Our starting design is a helical minibinder of 73 residues, which sits against bacterial tRNA pseudouridine synthase C mainly through its first two helices and the loop between them.

Here is the target: MTDATCQVLYEDNHLLVLAKPPGLAVIEGTRTHHSVYRWAQEYLRHKYGKRGGVYVGVVHRLDKPVSGVLLLARTSKAARRLSEQFRTAAVEKIYWAIVEGIFPATQGTLRDWLKKDARLGRVCVVAEETPGSRLAVVHYLRRGCGRGLTWLELRPQTGRTHQLRAQLAHRGHPIYGDTRYGSRHRFNEAIALHAHRLTIQHPVRREPLTFVADPPAPWACFTALGLPVRPQPRSE

And here is the starting binder: TIEELKAEYDELEEEHNAVMLEDDADRDKIFATFDKMEAVLEKLYELTGYENLYEDLENFKSFRAVVDEIEAQ

Folding the sequences together gives this model.
């Protein structure tokens, strides 16, 4: 998969909303020269004929292997207002995840204290009194299960690094393809975690907007769990 | 002068971009950079009295575009 493929879901003078493919980082890392941030700069520069720098505000992130809705700001003023919405949990986020095993409860809330472990390159669930730990909260709904897998709808109330990956793996149900957190399967360059829906207040018009991204095509292998997956477009 | 404010804003935007793109981006540091950039806008307002400054920024005008508009008057 090329790093150059993002789908534009919505665009106005203040916002650029993308469907991020799995395997593309939001920002540049030490080993990659491609990112959603750079893609968005080139997209806007080309589309609007700009010759100088193009501001792109990163107001939230998705992990590299995660797919779904990514909201970018086109001005620093919009970036500030949107950043405040994410900081105050005024946005509504819905993720879909396919986890290994049959998740036992049909709904509930996961509350954990998380701490980044730089040596392991991952996030661990730790005791509440652990220095540097942060509270992580997500509500879940079991949407379907079968063939040793479960489809969860996740409504995180917090946005900690690797939050959903760490919380689900801690309960023995790693996300499908998430080998760093104990999955026994590979899912190409992806994990089966998808930012399906994001609702925000428009930073200027002050009205609610909702953005939806369909799961990537490889998710078709999970249709037995009841996922709605649109047919892949094929051009001959 | 307006040129001095432009230079200051360009430096602050560079700082803001660097902080925003840090691997462990700190919320407080990011908002501090927004505050610094807004302070330049306040100085520009004090210097010029440009009535439409905040409205133009709300309507998708960059700082540079707003400065160009002010200098054209």
């Amino acid at each position: 998969m090329t790093d150059a493929t993002c789908q534009v879901l919505y665009e106005d003078n203040h916002l650029l909303v993308l469907a991020k493919p799995p395997g593309l980082a939001v920002i540049e890392g030490t080993r990659t020269h491609h990112s959603v941030y750079r893609w968005a700069q080139e997209y806007l520069r080309h589309k609007y004929g700009k010759r100088g720098g193009v501001y792109v505000g990163v107001v939230h992130r998705l992990d590299k292997p995660v797919s779904g809705v990514l909201l970018l700001a086109r001005t620093s003023k919009a970036a500030r207002r949107l950043s405040e919405q994410f900081r105050t949990a005024a946005v509504e986020k819905i993720y879909w995840a396919i986890v290994e095993g049959i998740f036992p409860a049909t709904q509930g809330t996961l509350r954990d204290w998380l701490k980044k472990d730089a040596r392991l390159g991952r996030v661990c669930v730790v005791a509440e009194e652990t220095p540097g730990s942060r509270l992580a909260v997500v509500h879940y709904l079991r949407r379907g299960c079968g063939r040793g897998l479960t489809w969860l709808e996740l409504r995180p109330q917090t946005g900690r690094t690797h939050q959903l990956r760490a919380q689900l793996a801690h309960r023995g149900h790693p996300i499908y393809g998430d080998t760093r957190y104990g999955s026994r399967h590979r899912f190409n360059e992806a994990i089966a975690l998808h930012a399906h829906r994001l609702t925000i207040q428009h930073p200027v018009r002050r009205e609610p907007l909702t953005f939806v991204a369909d799961p990537p095509a490889p998710w078709a292998c999970f249709t037995a769990l009841g996922l709605p997956v649109r047919p892949q477009p094929r051009s001959e | 002068t307006i040129e001095e404010l432009k230079a200051e804003y360009d430096e602050l935007e560079e700082e803001h971009n660097a902080v925003m793109l840090e691997d462990d981006a700190d919320r407080d540091k990011i908002f501090a950079t927004f505050d610094k950039m807004e302070a330049v806008l306040e100085k520009l307002y004090e210097l010029t009295g440009y009535e439409n400054l905040y409205e133009d920024l709300e309507n998708f005008k960059s700082f540079r575009a707003v400065v160009d508009e002010i200098e054209a008057q």

Helix 1 lays Glu13 and His16 against the target's Tyr55, while Met20 and the following loop make backbone hydrogen bonds with target Arg61. Helix 2 presents Phe31, Phe34, Asp35 and Glu38 to a basic target helix around Arg80. However plausible they look, all the structures and binding effects here are computed, not measured.

We compare each variant with the reference, the best design up to that point. Substitutions always refer to the binder.

## Variant 1: position 38

We begin with p.Glu38Tyr in helix 2, which comes out far behind in the prediction. The glutamate forms salt bridges with the target's Lys77 and Arg80. The variant cannot be placed reliably, so we can only infer that a neutral ring is a poor replacement for that charge.

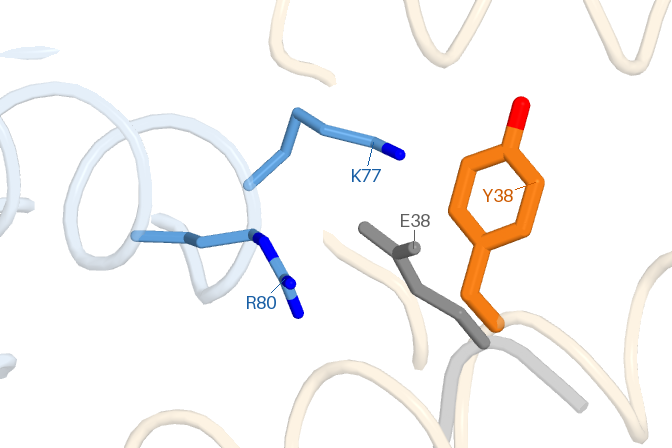
Here p.Glu38Tyr is laid onto the earlier pose, with the old side chain gray, the new one orange, and target Lys77 and Arg80 blue. In every panel, a dashed line is a polar contact in that particular model; only those that persist from model to model count as bonds in the text.

## Variant 2: position 21

At the end of helix 1, p.Leu21Phe gives a predicted loss. Leucine rests against target Ile27 and Tyr37. Phenylalanine is also hydrophobic, so its size or shape may be the trouble, though its placement is too uncertain to tell.

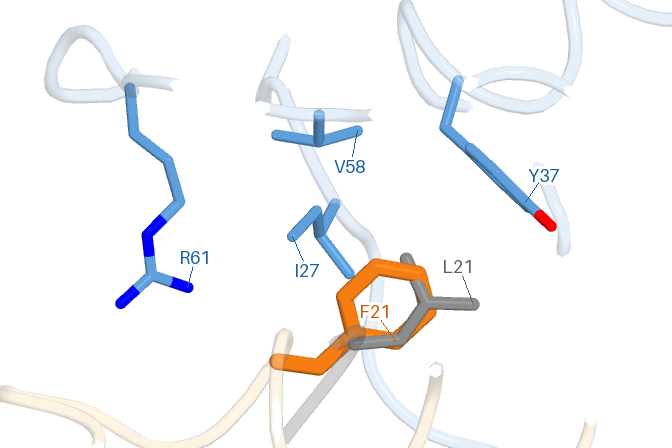
We see p.Leu21Phe among target Ile27, Tyr37, Val58 and Arg61.

## Variant 3: positions 23 and 34

With p.Asp23Ile in the loop and p.Phe34Glu in helix 2, the design is expected to be a much weaker binder. Asp23 makes a backbone hydrogen bond with target Arg61, and Phe34 covers target Ser76, Ala79 and Arg80. No dependable pose emerges. Putting a charge where a ring was packed is plausibly costly, but either substitution could contribute.

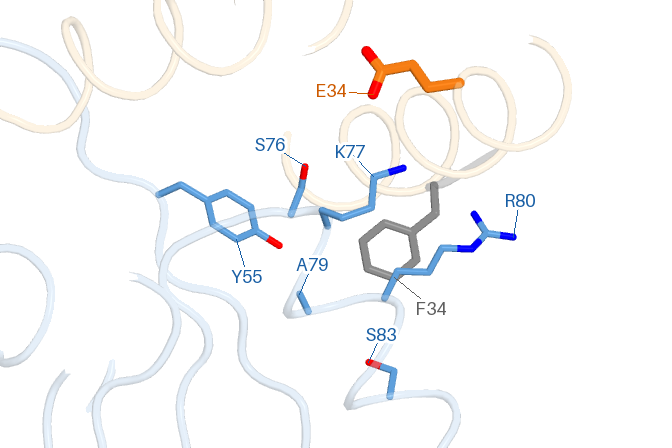
Overlaid on the earlier pose, p.Phe34Glu appears with target Tyr55, Ser76, Lys77, Ala79, Arg80 and Ser83.

## Variant 4: position 22

The loop substitution p.Glu22Tyr comes out behind in the prediction. Glu22 engages target Arg61 through a backbone hydrogen bond, which tyrosine could in principle keep. The variant's pose is unresolved, and the contacts do not explain the loss.

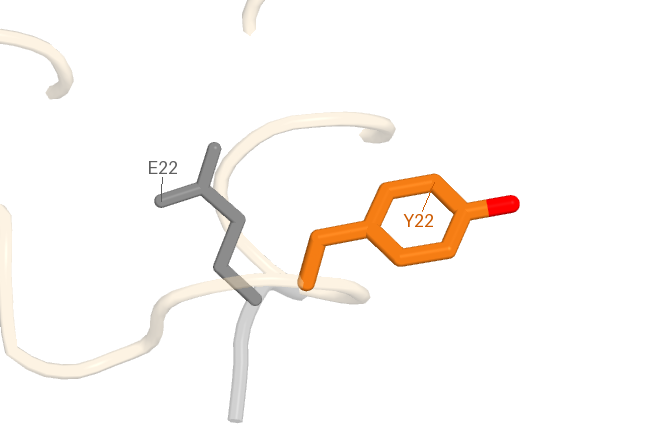
Laid onto the earlier pose, p.Glu22Tyr has no target residue near enough to draw.

## Variant 5: positions 21 and 60

Pairing p.Leu21Val with p.Phe60Ser brings a large predicted loss. In the reference, Leu21 meets target Ile27 and Tyr37, while Phe60, in the loop after helix 3, touches target Asn13. Both side chains shrink and may give up packing, but we have no trustworthy pose and cannot separate their effects.

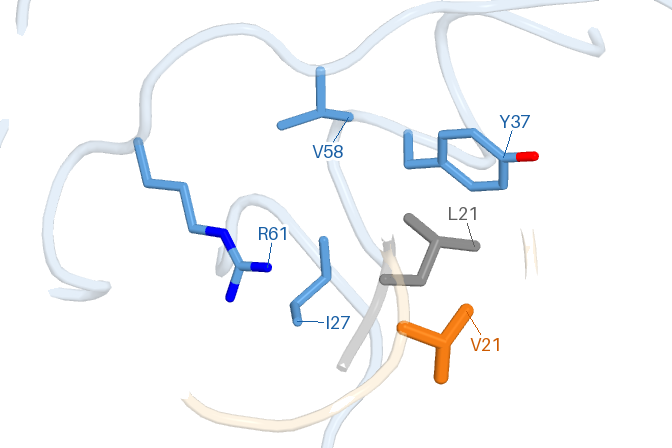
The earlier pose is overlaid with p.Leu21Val, beside target Ile27, Tyr37, Val58 and Arg61.

## Variant 6: position 31

Now take p.Phe31Gln in helix 2, expected to make a far weaker binder. The ring lies across target Arg80, Ser83, Glu84 and Arg87. These are polar residues, but the long ones have hydrocarbon stems that a ring can cover. Glutamine probably does this poorly, although the modelled complex is too uncertain to show it.

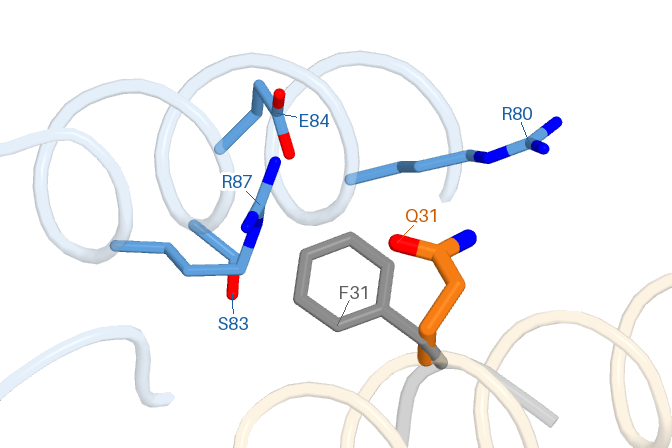
Target Arg80, Ser83, Glu84 and Arg87 are drawn around p.Phe31Gln.

## Variant 7: positions 34 and 60

Together, p.Phe34Ile and p.Phe60Glu fall far behind in the prediction. They remove the rings that meet target Ser76, Ala79 and Arg80 at one site and Asn13 at the other, and no clear pose results. Branched isoleucine may fit the target helix less well, but its effect is not isolated.

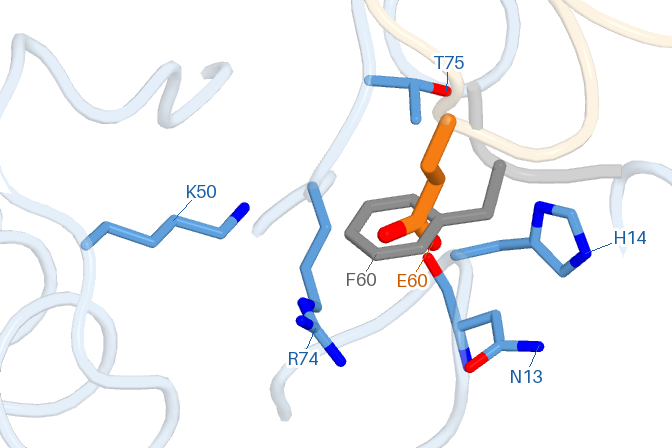
Superimposed on the earlier pose, p.Phe60Glu is shown with target Asn13, His14, Lys50, Arg74 and Thr75.

## Variant 8: position 27

Early in helix 2, p.Arg27Tyr gives a large predicted gain and replaces the starting design as the reference. Both side chains lie against target Arg87, so tyrosine plausibly keeps the packing while relieving repulsion between positive charges.

The whole binder also shifts. Its Tyr9 now reaches target Tyr55, and its Glu13 hydrogen-bonds to target Tyr37, while binder His16 and Met20 let go of target Tyr55 and Gly57, respectively. Some of the gain may come from this reseating.

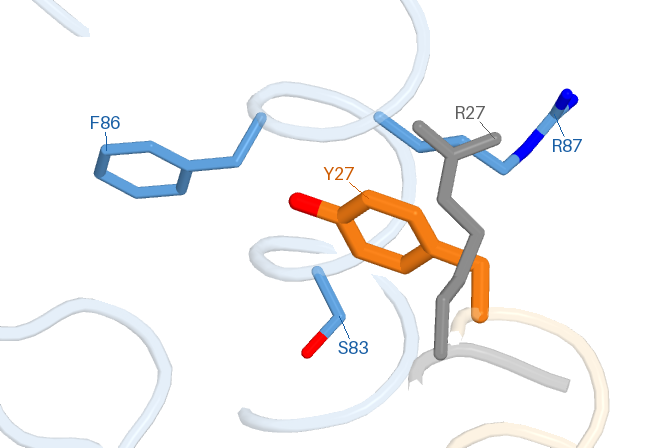
This view shows p.Arg27Tyr with target Ser83, Phe86 and Arg87.

## Variant 9: positions 22 and 68

A predicted loss follows from p.Glu22Lys with p.Asp68Gln. Glu22 now only grazes target Arg61, whereas Lys22 makes a backbone hydrogen bond with it. Position 68, in helix 4, has no lasting contact either way. Elsewhere, packing disappears between binder Glu13 and target Tyr37, and between binder Met37 and target Tyr55. Those losses, or a positive charge near Arg61, may outweigh the new bond.

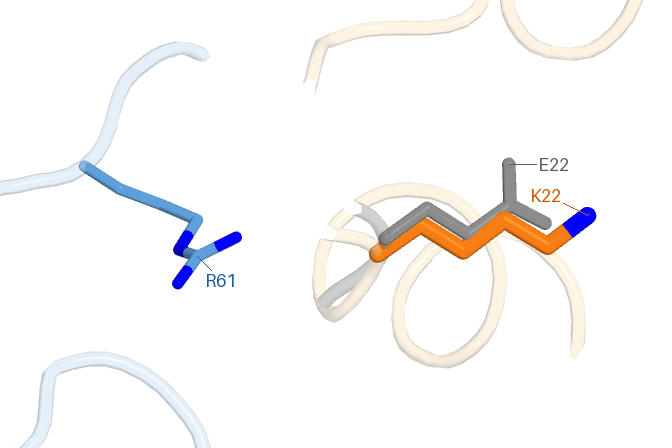
Target Arg61 is drawn beside p.Glu22Lys.

## Variant 10: position 58

In helix 3, p.Glu58Gln comes out about level in the prediction, so the reference stands. Glu58, which originally paired with target Arg81, by now merely brushes target residues such as Lys50, Arg74 and Lys77. Glutamine holds no persistent contact, and there is apparently little to lose in this pose.

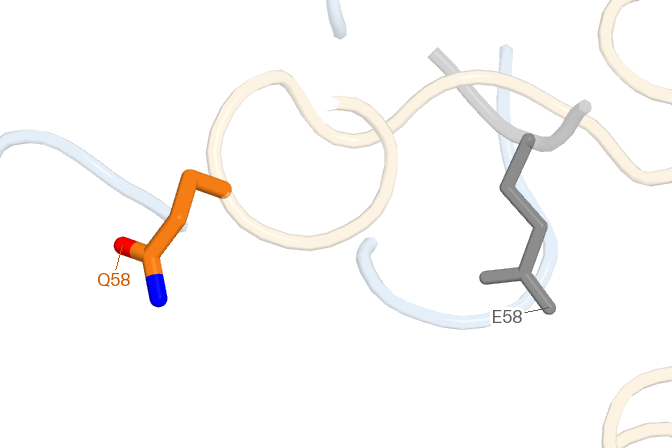
The old binder is laid onto the new pose for p.Glu58Gln, with no target residue close enough to draw.

## Variant 11: position 64

With p.Arg64Tyr in helix 4, the design is expected to be a stronger binder, and we carry it forward. Arginine has no stable partner on the target, whereas tyrosine settles against target Gly53, Val54 and Tyr55. Binder Ser62 also meets target Thr75. The ring probably helps by extending the interface over an uncharged stretch of loop.

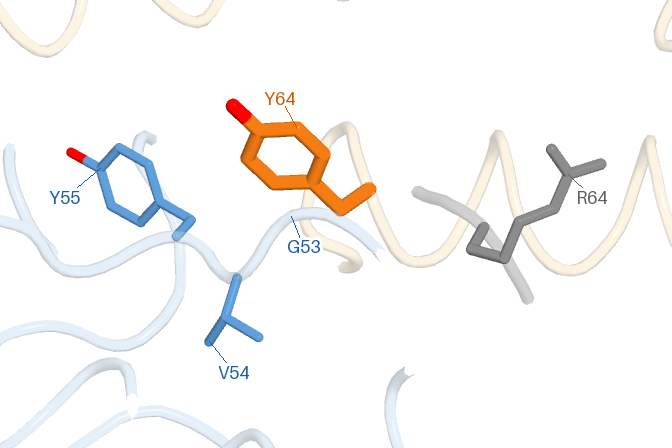
With the old binder laid onto the new pose, p.Arg64Tyr appears beside target Gly53, Val54 and Tyr55.

## Variant 12: positions 24 and 37

Combining p.Asp24Arg and p.Met37His leaves the prediction essentially unchanged, and neither is kept. In the loop, Asp24 hydrogen-bonds to the backbone of target Thr161. Arg24 instead bonds to the backbone of target Arg61 and pairs with target Asp63, but sits near Arg61's like charge. In helix 2, position 37 moves from target Tyr55 to Ser76. Binder Asp23 also swaps its salt bridge from target Lys116 to Arg134. These trades may simply cancel.

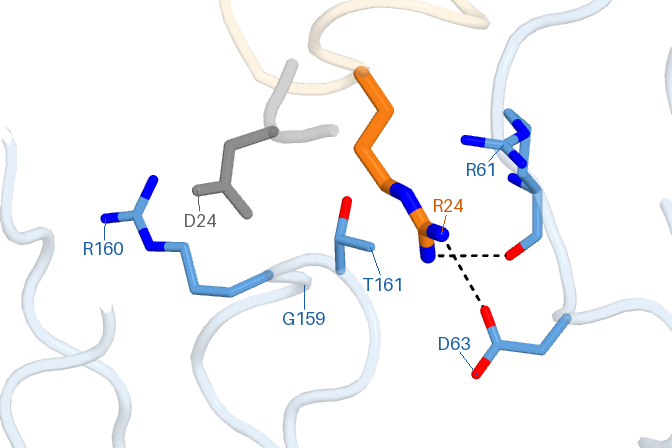
Target Arg61, Asp63, Gly159, Arg160 and Thr161 accompany p.Asp24Arg, with the old binder laid onto the new pose.

## Variant 13: positions 20 and 23

The pair p.Met20Leu and p.Asp23Glu roughly ties with the reference in the prediction and is not carried forward. Leucine keeps the contacts with target Val58 and Arg61, exchanging Val59 for Ile27. Glu23 still touches target Lys116 but loses the salt bridge, gaining backbone hydrogen bonds with target Arg61 and Thr161. Both substitutions preserve chemical character, which may be why the pair is tolerated.

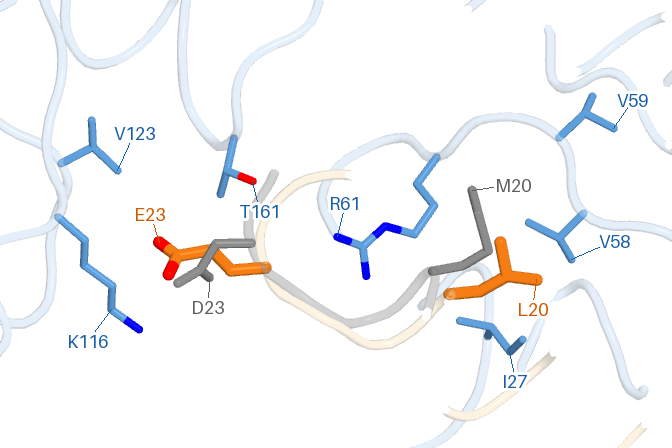
Both p.Met20Leu and p.Asp23Glu are shown with target Ile27, Val58, Val59, Arg61, Lys116, Val123 and Thr161.

## Variant 14: position 34

For p.Phe34Trp, we get a large predicted loss. Tryptophan retains phenylalanine's contacts with target Ala79, Arg80 and Ser83, adding Ser76 and a hydrogen bond to Tyr55. But the binder moves. Its His16 returns to target Tyr55, its Tyr9 leaves target Tyr55 and Ser76, and its Glu13 loses the hydrogen bond to target Tyr37. The larger ring seems to push the binder out of a more favorable seat.

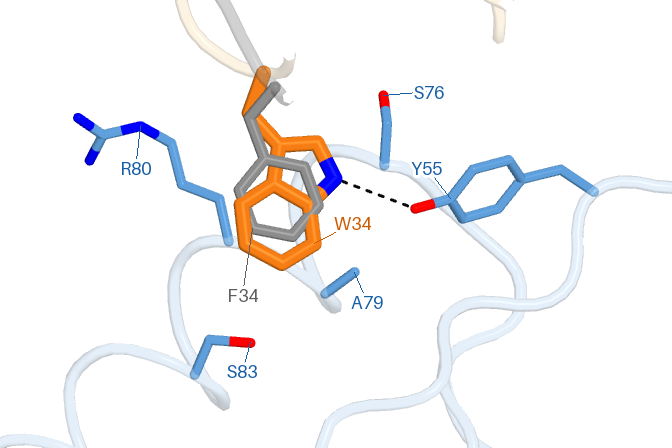
We see p.Phe34Trp with target Tyr55, Ser76, Ala79, Arg80 and Ser83.

## Variant 15: positions 41 and 60

The combination of p.Leu41Glu and p.Phe60Gly comes out far ahead in the prediction and becomes the reference. In helix 2, Leu41 makes no sustained contact, whereas glutamate hydrogen-bonds to target Ser76 and forms a salt bridge with target Lys77.

Glycine gives up Phe60's broad packing, which includes target His14, Lys77 and Arg81. Meanwhile, binder Leu57 reaches target Lys77, binder Glu58 pairs with target Arg81, and binder Phe31 regains target Arg87. Removing the ring may make room for its neighbors, but we cannot credit either substitution alone.

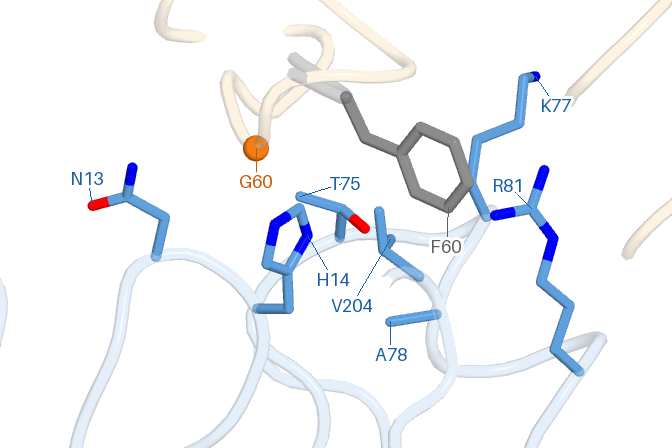
Target Asn13, His14, Thr75, Lys77, Ala78, Arg81 and Val204 are drawn around p.Phe60Gly.

## What this target wants

The best design overall carries p.Arg27Tyr, p.Leu41Glu, p.Phe60Gly and p.Arg64Tyr, and is expected to be a much stronger binder than the starting design.

Its sequence is: TIEELKAEYDELEEEHNAVMLEDDADYDKIFATFDKMEAVEEKLYELTGYENLYEDLENGKSFYAVVDEIEAQ

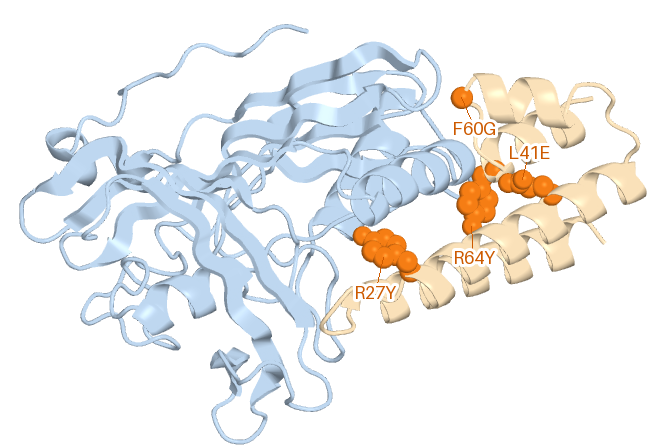
The whole final complex shows the target in pale blue and the binder in pale orange, with side chains that differ from the start as orange spheres.

Against the target's basic helix, the predictions favor rings alongside acids. The binder's Tyr27, Phe31 and Phe34 supply the packing, while its Asp35, Glu38, Glu41 and Glu58 pair with target Arg80, Lys77 and Arg81. Around target Tyr55, the modelled interface rests on binder Tyr9, Glu13, Met37 and Tyr64. Near target Ile27 and Arg61, the favored binder has medium-sized hydrophobic residues at 20 and 21, followed by an acidic loop that tolerates some exchange. Position 60 needs no ring, at least alongside Glu41.

The predictions argue against arginine at binder position 27, glutamine at 31, tyrosine at 22 or 38, and extra bulk at 21 or 34. Above all, they favor side chains that suit the seating of the whole binder, since added local contacts can still come with a predicted loss.